Side-chain substitutions in a nanobody against phosphoribosylpyrophosphate synthetase

The target was a bacterial phosphoribosylpyrophosphate synthetase, with this sequence: MSIHAYRTVAEAVRALEQRGFTANFELIGKTFRAVESGKTFAPGDLTIVEHHRFEGASDPEELAVVYAIQAKDGTRGTLVDAYGVYANPDLSAFLKDVSIQEDRAA

The starting nanobody, numbered sequentially like the target, was: QVKLEESGGGLVQAGGSLRLSCAASGRTFGNYAMGWFRQTPGKERELVAAIIWSSGSTHYADSVKGRFTISRDNAKSTVYLQMNSLKPEDTAVYYCAAKDFRTDASYWGPGTQVTVSS

Structure prediction before any mutation:
């Protein structure tokens, strides 16, 4: 949807960091954590505030997504993932239970 | 700055297996993609497999799907390429590569030769 907000993953990550999303999130196995603090989070601790999809020029069709995520403890950070065919199923399962910040009903 | 060092290349018979390793040093945590490219003389480097460091999501060239597996060990800052059912067509120099999503910088290892004899 927001294909005009940011042109590259790097632009999005940098802009999100300037807006306070400075933590780096990662999934290792089934454990979701903020790298810098070592804190771990369950899906119920997290809200996806926004996401940005990018169509890569690389072969094959590579789709990247950047998530801006806020935790209940105040941690705000980013997660870069692949969108589509080759996404990590453990991450997909984890994110299905994460709240998404909603606009009003369409 | 990221430094990449490959290992595990060599000579193997068709149908055999090899495991390549790529150790990364320097500033490697955060939003990176890492992967493997290969090149034969006179051709451009082609993507073989990639993994997104933060998510573990993977991507493979069609020519290696089902035969090669990329994986990561975040504690060792290392990615692996398990190459099974090797064919003579897989003969190439294999390069580890990393892309820093924050800066768009790309880093390359020196390459390791893989030779598959028939």
């Amino acid at each position: 949807m927001s294909i005009h907000a940011y042109r590259t993953v790097a632009e999005a990550v940098r802009a999100l960091e300037q807006r306070g999303f400075t933590a780096n999130f990662e999934l290792i196995g089934k454990t979701f954590r903020a790298v810098e603090s070592g804190k771990t989070f369950a899906p119920g601790d997290l809200t996806i505030v926004e996401h940005h999809r990018f169509e890569g020029a690389s072969d094959p069709e590579e789709l990247a997504v950047v998530y801006a995520i806020q935790a209940k403890d105040g941690t705000r950070g980013t997660l870069v993932d692949a969108y589509g065919v080759y996404a990590n199923p453990d991450l997909s399962a984890f994110l299905k239970d994460v709240s998404i910040q909603e606009d009003r009903a369409a | 700055q990221v430094k990449l060092e490959e290992s595990g290349g060599g000579l193997v018979q068709a149908g055999g297996s090899l495991r390549l390793s790529c150790a990364a040093s320097g500033r490697t945590f955060g939003n990176y993609a890492m992967g493997w490219f290969r090149q034969t003389p006179g051709k451009e480097r082609e993507l073989v497999a990639a993994i997104i460091w933060s998510s573990g999501s993977t991507h493979y060239a069609d020519s290696v799907k089902g035969r090669f597996t990329i994986s990561r060990d975040n504690a060792k800052s290392t990615v692996y390429l398990q190459m099974n059912s090797l064919k003579p067509e897989d003969t190439a120099v294999y390069y580890c590569a990393a892309k820093d999503f924050r800066t768009d910088a790309s880093y390359w290892g020196p390459g390791t030769q893989v030779t598959v004899s028939s």

All structures and all changes in binding described here came from prediction, not from measurement.

The first candidate combined Thr58→Tyr in the nanobody's CDR2 with Phe101→Tyr in CDR3, and the predicted effect was strongly positive. The backbone hydrogen bond at position 58 moved from target Tyr86 to Ala87, against which the new ring also packed. Tyr101, like the phenylalanine, lay against target Val9 and Val80 and bonded to Ala10 through the backbone. The gain could not be assigned to either substitution alone. This candidate became the reference, the best design so far and the basis for further changes.

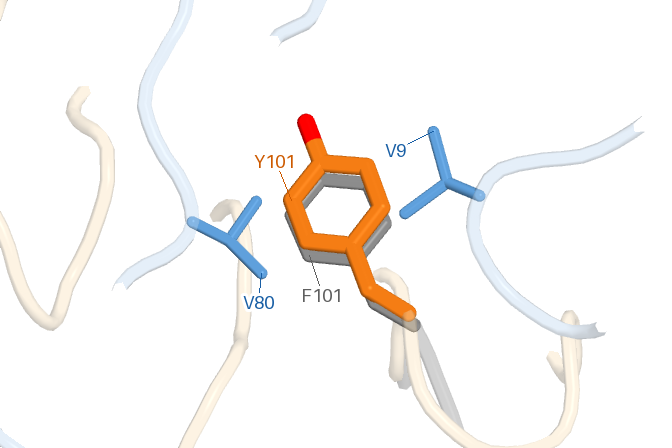
Phe101→Tyr beside Val9 and Val80, with the old side chain gray, the new one orange and target residues blue. Dashes in these pictures mark polar contacts in a single prediction; the discussion ignores those that don't recur across predictions.

Gly56→Asp in CDR2 had a strongly negative predicted effect. The glycine had only grazed target Ala87 and Asn88, yet the variant could not be placed on the target with confidence. Glycine may have allowed a backbone turn, or a close approach, that a side chain would hinder.

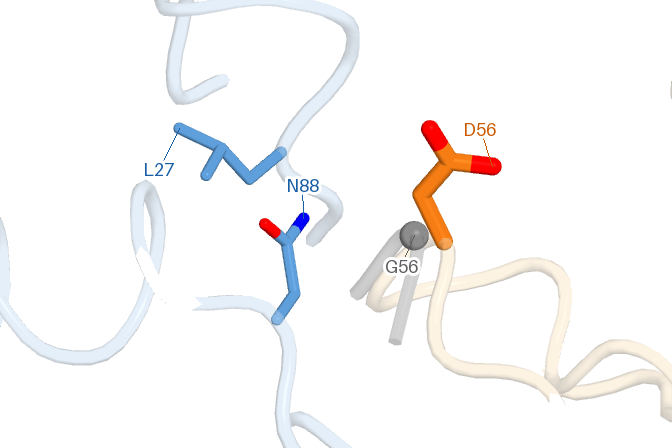
Gly56→Asp with target Leu27 and Asn88.

For Ser54→Tyr with Gly56→Pro, both in CDR2, the prediction was also sharply negative. Ser54 had rested against target Glu26, paired with the backbone of Leu27 and hydrogen-bonded to the backbone of Val80. No reliable complex emerged. A bulky ring at this close contact, or a rigid proline in place of glycine, could each have been responsible.

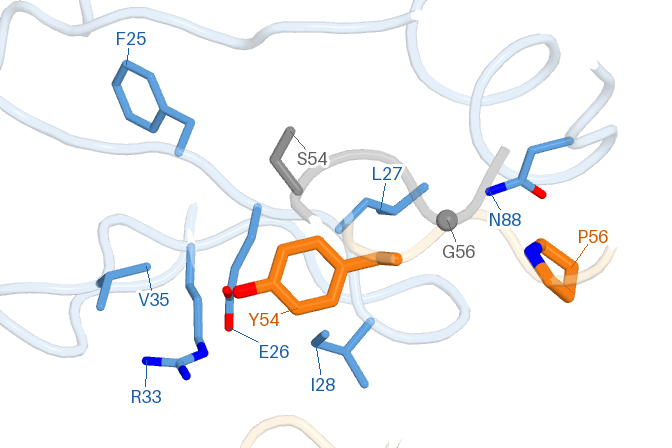
Ser54→Tyr and Gly56→Pro laid onto the earlier design's pose, near target Phe25 to Ile28, Arg33, Val35 and Asn88.

Ser54→Arg and His59→Ala together had a negative predicted effect. Arg54 kept the bond to target Leu27, formed a salt bridge with Glu26 and reached Val35, but gave up the bond to Val80. His59, also in CDR2, had covered target Glu61, Val85 and Tyr86, whereas alanine touched only Tyr86. The new salt bridge apparently did not repay these losses.

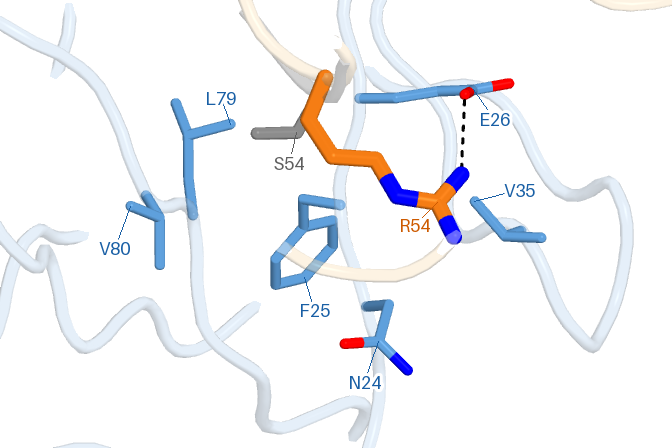
Ser54→Arg with target Asn24, Phe25, Glu26, Val35, Leu79 and Val80.

Asn31→Lys in CDR1 gave a positive predicted effect. The asparagine had hydrogen-bonded to target Thr78 and the backbone of Val80. Lysine lost the latter bond but added one to Asn24, and packed against Thr78 as well as Val80. Its long aliphatic stem and polar tip probably suited these partly polar, partly greasy strands. Lys31 was carried into the reference.

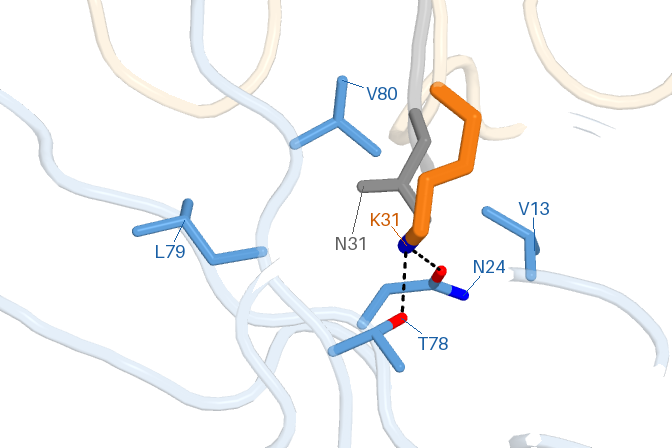
Asn31→Lys with target Val13, Asn24, Thr78, Leu79 and Val80.

The pair Ser57→Glu and Tyr58→Phe in CDR2 was strongly negative in the prediction, with no dependable binding geometry. Ser57 had hydrogen-bonded to target Asp81 and touched Tyr86. Glutamate would put one negative charge beside another, a plausible cause, although the loss of the Tyr58 hydroxyl was not tested separately.

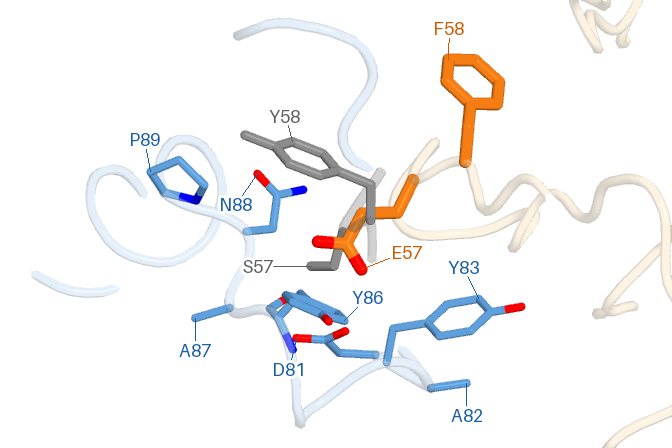
Ser57→Glu and Tyr58→Phe with target Asp81 to Tyr83 and Tyr86 to Pro89.

Tyr58→Thr with Arg102→Tyr in CDR3 was predicted to be neutral. Threonine retained the backbone bond to target Ala87 without the ring's packing. Tyr102 exchanged the arginine's salt bridge to target Glu17 for a hydrogen bond and lay along the helix at Val13, Arg14 and Glu17. Either both changes were tolerated or they offset each other, and the reference stayed as it was.

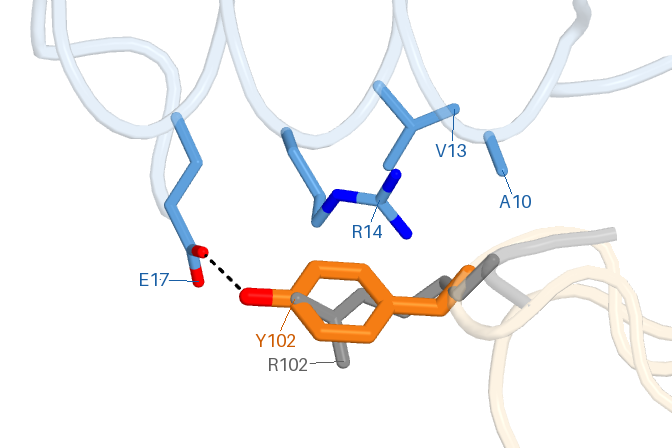
Arg102→Tyr with target Ala10, Val13, Arg14 and Glu17.

Tyr58→Arg alone had a large negative predicted effect. The backbone bond to target Ala87 vanished, and the arginine merely brushed Tyr86. Nanobody Ala50 and Ile52 also lost Tyr86, and His59 lost target Val85. New contacts elsewhere, including a bond from Ser57 to the backbone of target Asn88, did not compensate. Position 58 thus seemed to influence how much of CDR2 sat against the target's Val85 to Asn88 loop.

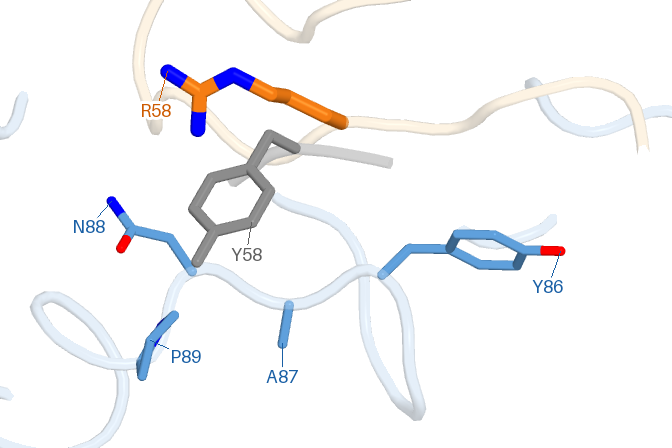
Tyr58→Arg with target Tyr86, Ala87, Asn88 and Pro89.

When Gly56→Thr accompanied Tyr58→Thr, the predicted effect was strongly negative, and the complex could not be modelled confidently. Thr58 had already appeared in a neutral candidate with its bond to target Ala87 intact, so suspicion fell on position 56. Aspartate, proline and threonine there had all coincided with an uncertain complex.

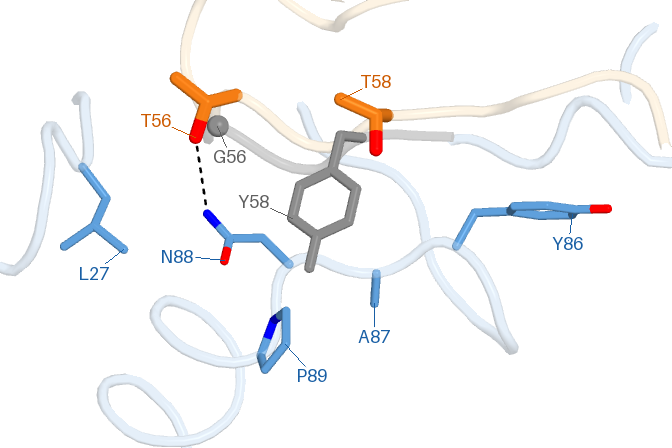
Gly56→Thr and Tyr58→Thr with target Leu27 and Tyr86 to Pro89.

A large negative predicted effect followed His59→Tyr with Tyr101→Phe. The histidine had packed against target Val85 and Tyr86, but tyrosine found no lasting contact. Phe101 preserved the contacts with target Val9, Ala10 and Val80. The likelier cause was therefore the larger ring at 59 fitting poorly against the target loop.

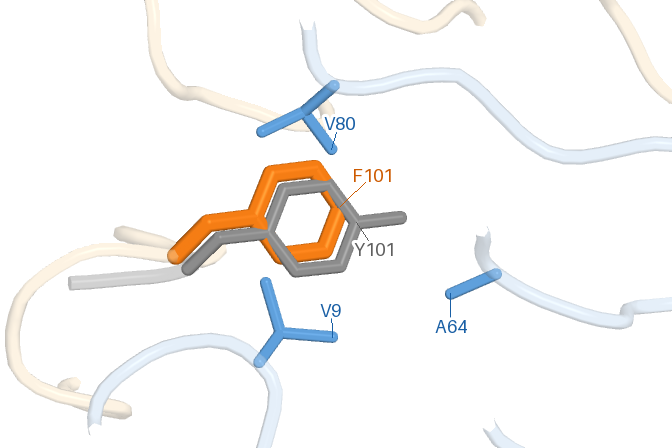
Tyr101→Phe with target Val9, Ala64 and Val80.

For Gly30→Ala in CDR1 with Ser54→Gly in CDR2, the predicted effect was positive. Ala30 packed against target Asn24, where glycine had made no consistent contact. Gly54 kept the backbone pairing with target Leu27 while shedding the serine's contacts with Glu26 and Val80, suggesting that the main chain mattered most there. The two contributions were not separated, and both substitutions entered the reference.

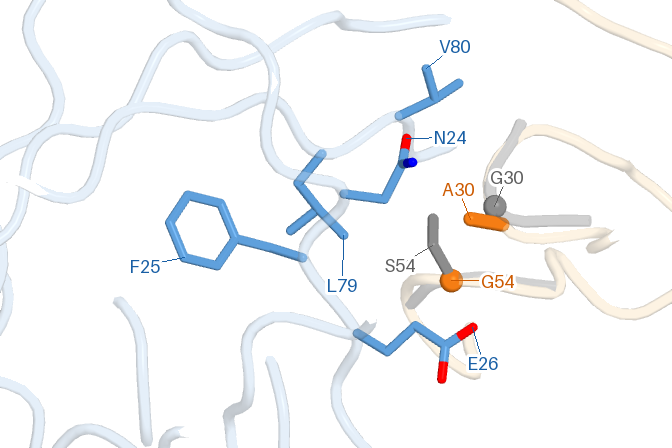
Gly30→Ala and Ser54→Gly with target Asn24, Phe25, Glu26, Leu79 and Val80.

Tyr58→Ile combined with Tyr101→Leu proved strongly negative in the prediction. Tyr58, which now packed against target Pro89, gave way to a residue that scarcely reached Tyr86. As with arginine, the bond to Ala87 went, along with neighbouring contacts to target Val85 and Tyr86. Leu101 kept target Val80 but lost Val9 and the backbone bond to Ala10. Both sites lost contacts, so either could have contributed.

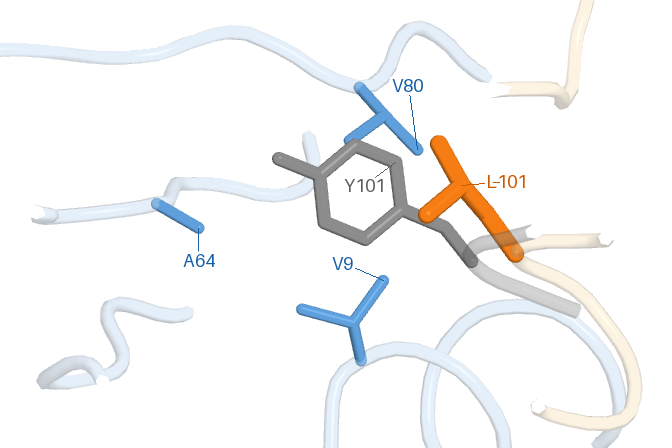
Tyr101→Leu with target Val9, Ala64 and Val80.

The predicted effect of Ser57→Arg was large and negative, leaving no trustworthy model of the complex. Arginine might have been expected to complement target Asp81, the serine's hydrogen-bond partner. Since long side chains of both charges had now fared badly here, limited space was a better common explanation than charge.

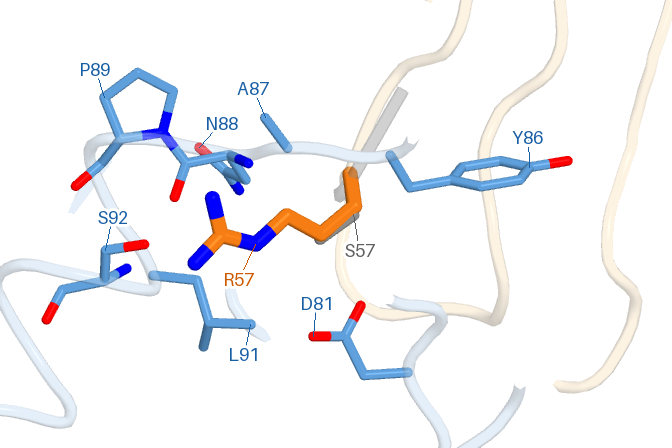
Ser57→Arg laid onto the earlier design's pose, near target Asp81, Tyr86 to Pro89, Leu91 and Ser92.

Ala50→Pro, at the start of CDR2, had a strongly negative predicted effect. The alanine's packing against target Tyr86 disappeared. Nanobody Ile52 lost Tyr86 too, Tyr58 lost its bond to target Ala87, and Ala30 lost target Asn24. Proline lacks an amide hydrogen and restricts the backbone, so it may have distorted the strand supporting CDR2.

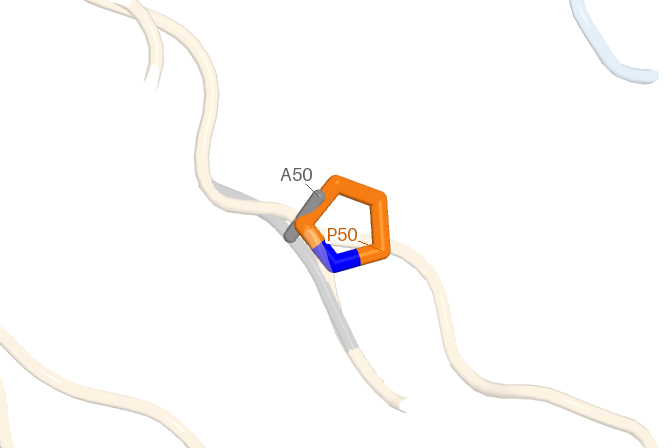
Ala50→Pro, with the old binder laid onto the new pose and no target residue near enough to draw.

Tyr58→Thr with Tyr101→Phe had essentially no predicted effect, and the reference was retained. Thr58 gave up target Pro89 but held the backbone bond to Ala87, Phe101 matched the tyrosine's contacts, and Ala30 gained target Glu26. This candidate reversed both substitutions of the first, so their earlier advantage seemed to depend on the rest of the sequence. The contacts did not fully explain why, though the Ala87 bond, absent from the starting design, now formed even with threonine.

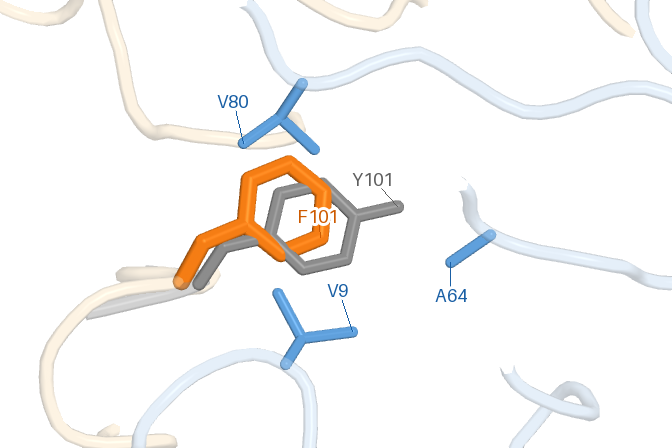
Tyr101→Phe with target Val9, Ala64 and Val80.

With Tyr101→Trp and Arg102→Tyr, the predicted effect was negative. Tryptophan kept the existing contacts and extended to target Glu62 and Ala64. Tyr102 again spread along the target helix and replaced the Glu17 salt bridge with a hydrogen bond. Broader contact did not help, perhaps because of the lost charge pair or crowding by the larger rings.

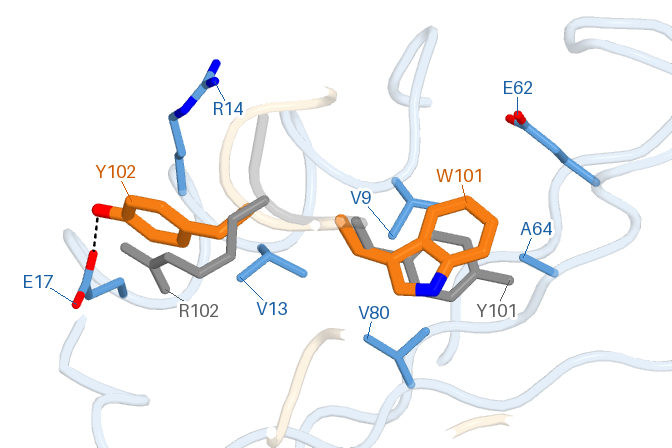
Tyr101→Trp and Arg102→Tyr with target Val9, Val13, Arg14, Glu17, Glu62, Ala64 and Val80.

Gly54→Met and Ser55→Val in CDR2 produced a strongly negative prediction and no confidently placed complex. Ser55 had hydrogen-bonded to target Asp81 through its side chain and to Asn88 through its backbone. Valine has no hydroxyl to offer the carboxylate, while methionine added bulk where Gly54 had paired with target Leu27. Either could have disrupted the fit.

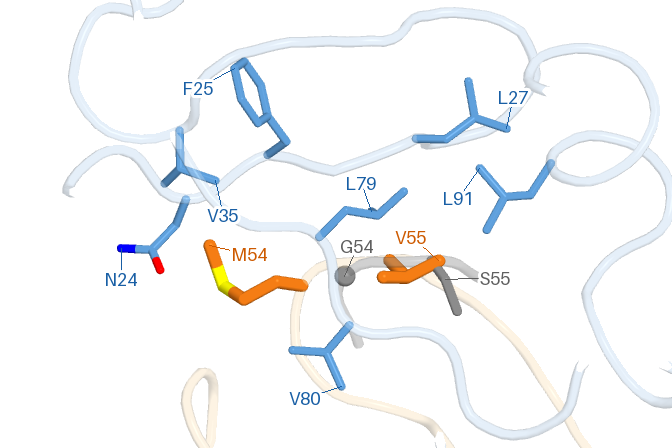
Gly54→Met and Ser55→Val with target Asn24, Phe25, Leu27, Val35, Leu79, Val80 and Leu91.

Tyr58→Glu with Asp104→Glu in CDR3 had a large negative predicted effect. Glu104 packed against target Ala10, which the aspartate had only skimmed. Glu58 repeated the pattern of arginine and isoleucine: the bond to target Ala87 was lost, and neighbouring residues released Val85 and Tyr86. This recurrence pointed to position 58, although it did not reveal why threonine was tolerated.

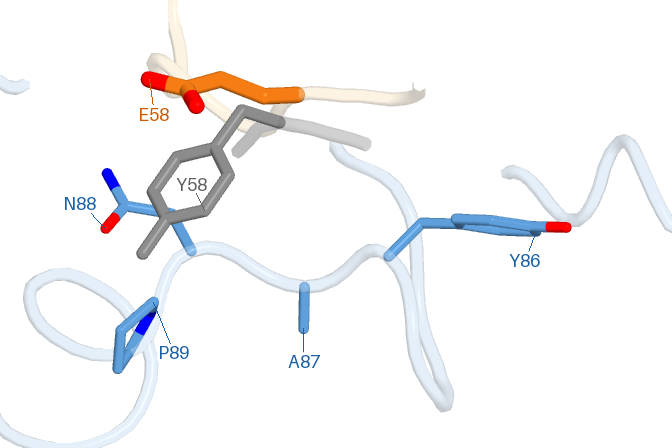
Tyr58→Glu with target Tyr86, Ala87, Asn88 and Pro89.

For Ala50→Gly with Ser55→Val, the predicted effect was strongly negative, and the nanobody's placement was again uncertain. The pair removed both the methyl group that met target Tyr86 and the hydroxyl that bonded to Asp81. Both candidates containing Val55 had fared badly, but neither tested it alone.

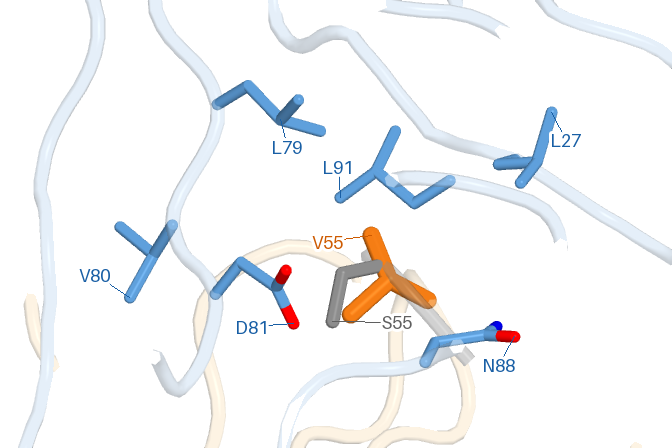
Ser55→Val with target Leu27, Leu79, Val80, Asp81, Asn88 and Leu91.

The best design overall carried Gly30→Ala, Asn31→Lys, Ser54→Gly, Thr58→Tyr and Phe101→Tyr. Its interface was modelled with confidence, and its predicted improvement over the start was large. Its sequence was: QVKLEESGGGLVQAGGSLRLSCAASGRTFAKYAMGWFRQTPGKERELVAAIIWGSGSYHYADSVKGRFTISRDNAKSTVYLQMNSLKPEDTAVYYCAAKDYRTDASYWGPGTQVTVSS

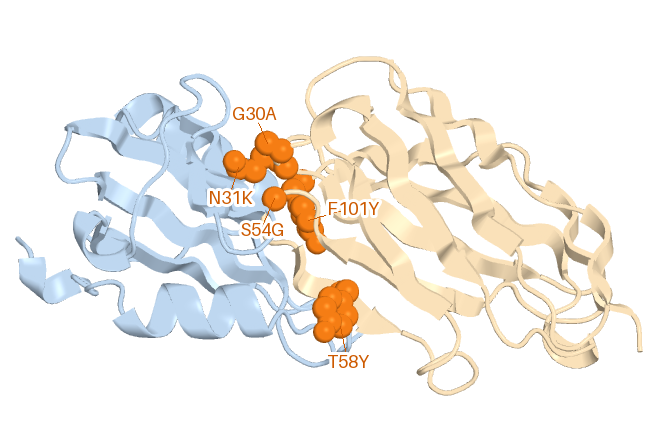
The final complex, with the target pale blue, the nanobody pale orange and side chains that differ from the start as orange spheres.

Against this target, the predictions favored a compact CDR2 held by backbone hydrogen bonds, from position 54 to target Leu27 and from position 58 to target Ala87. They favored glycine at 54 and 56, and serine at 55 and 57 to bond with target Asp81. Tyrosine or threonine served at 58, while Ala50, Ile52 and His59 packed around target Tyr86. Framework Arg72 and Asn74, never varied, bonded to target Leu27 and Glu26.

In CDR1, the predictions favored a small methyl group at 30 against target Asn24 and a long, polar-tipped lysine at 31 across Asn24, Thr78 and Val80. In CDR3, they favored tyrosine or phenylalanine at 101 against target Val9 and Val80, with arginine at 102 facing Glu17, although tyrosine there was tolerated in one pairing.

The clearest things to avoid, each shown by a single substitution, were proline at 50, aspartate at 56 and arginine at 57 or 58. Paired substitutions also argued against bulk at 54, valine at 55, other side chains at 56, glutamate at 57, isoleucine or glutamate at 58, replacing His59, and leucine or tryptophan at 101.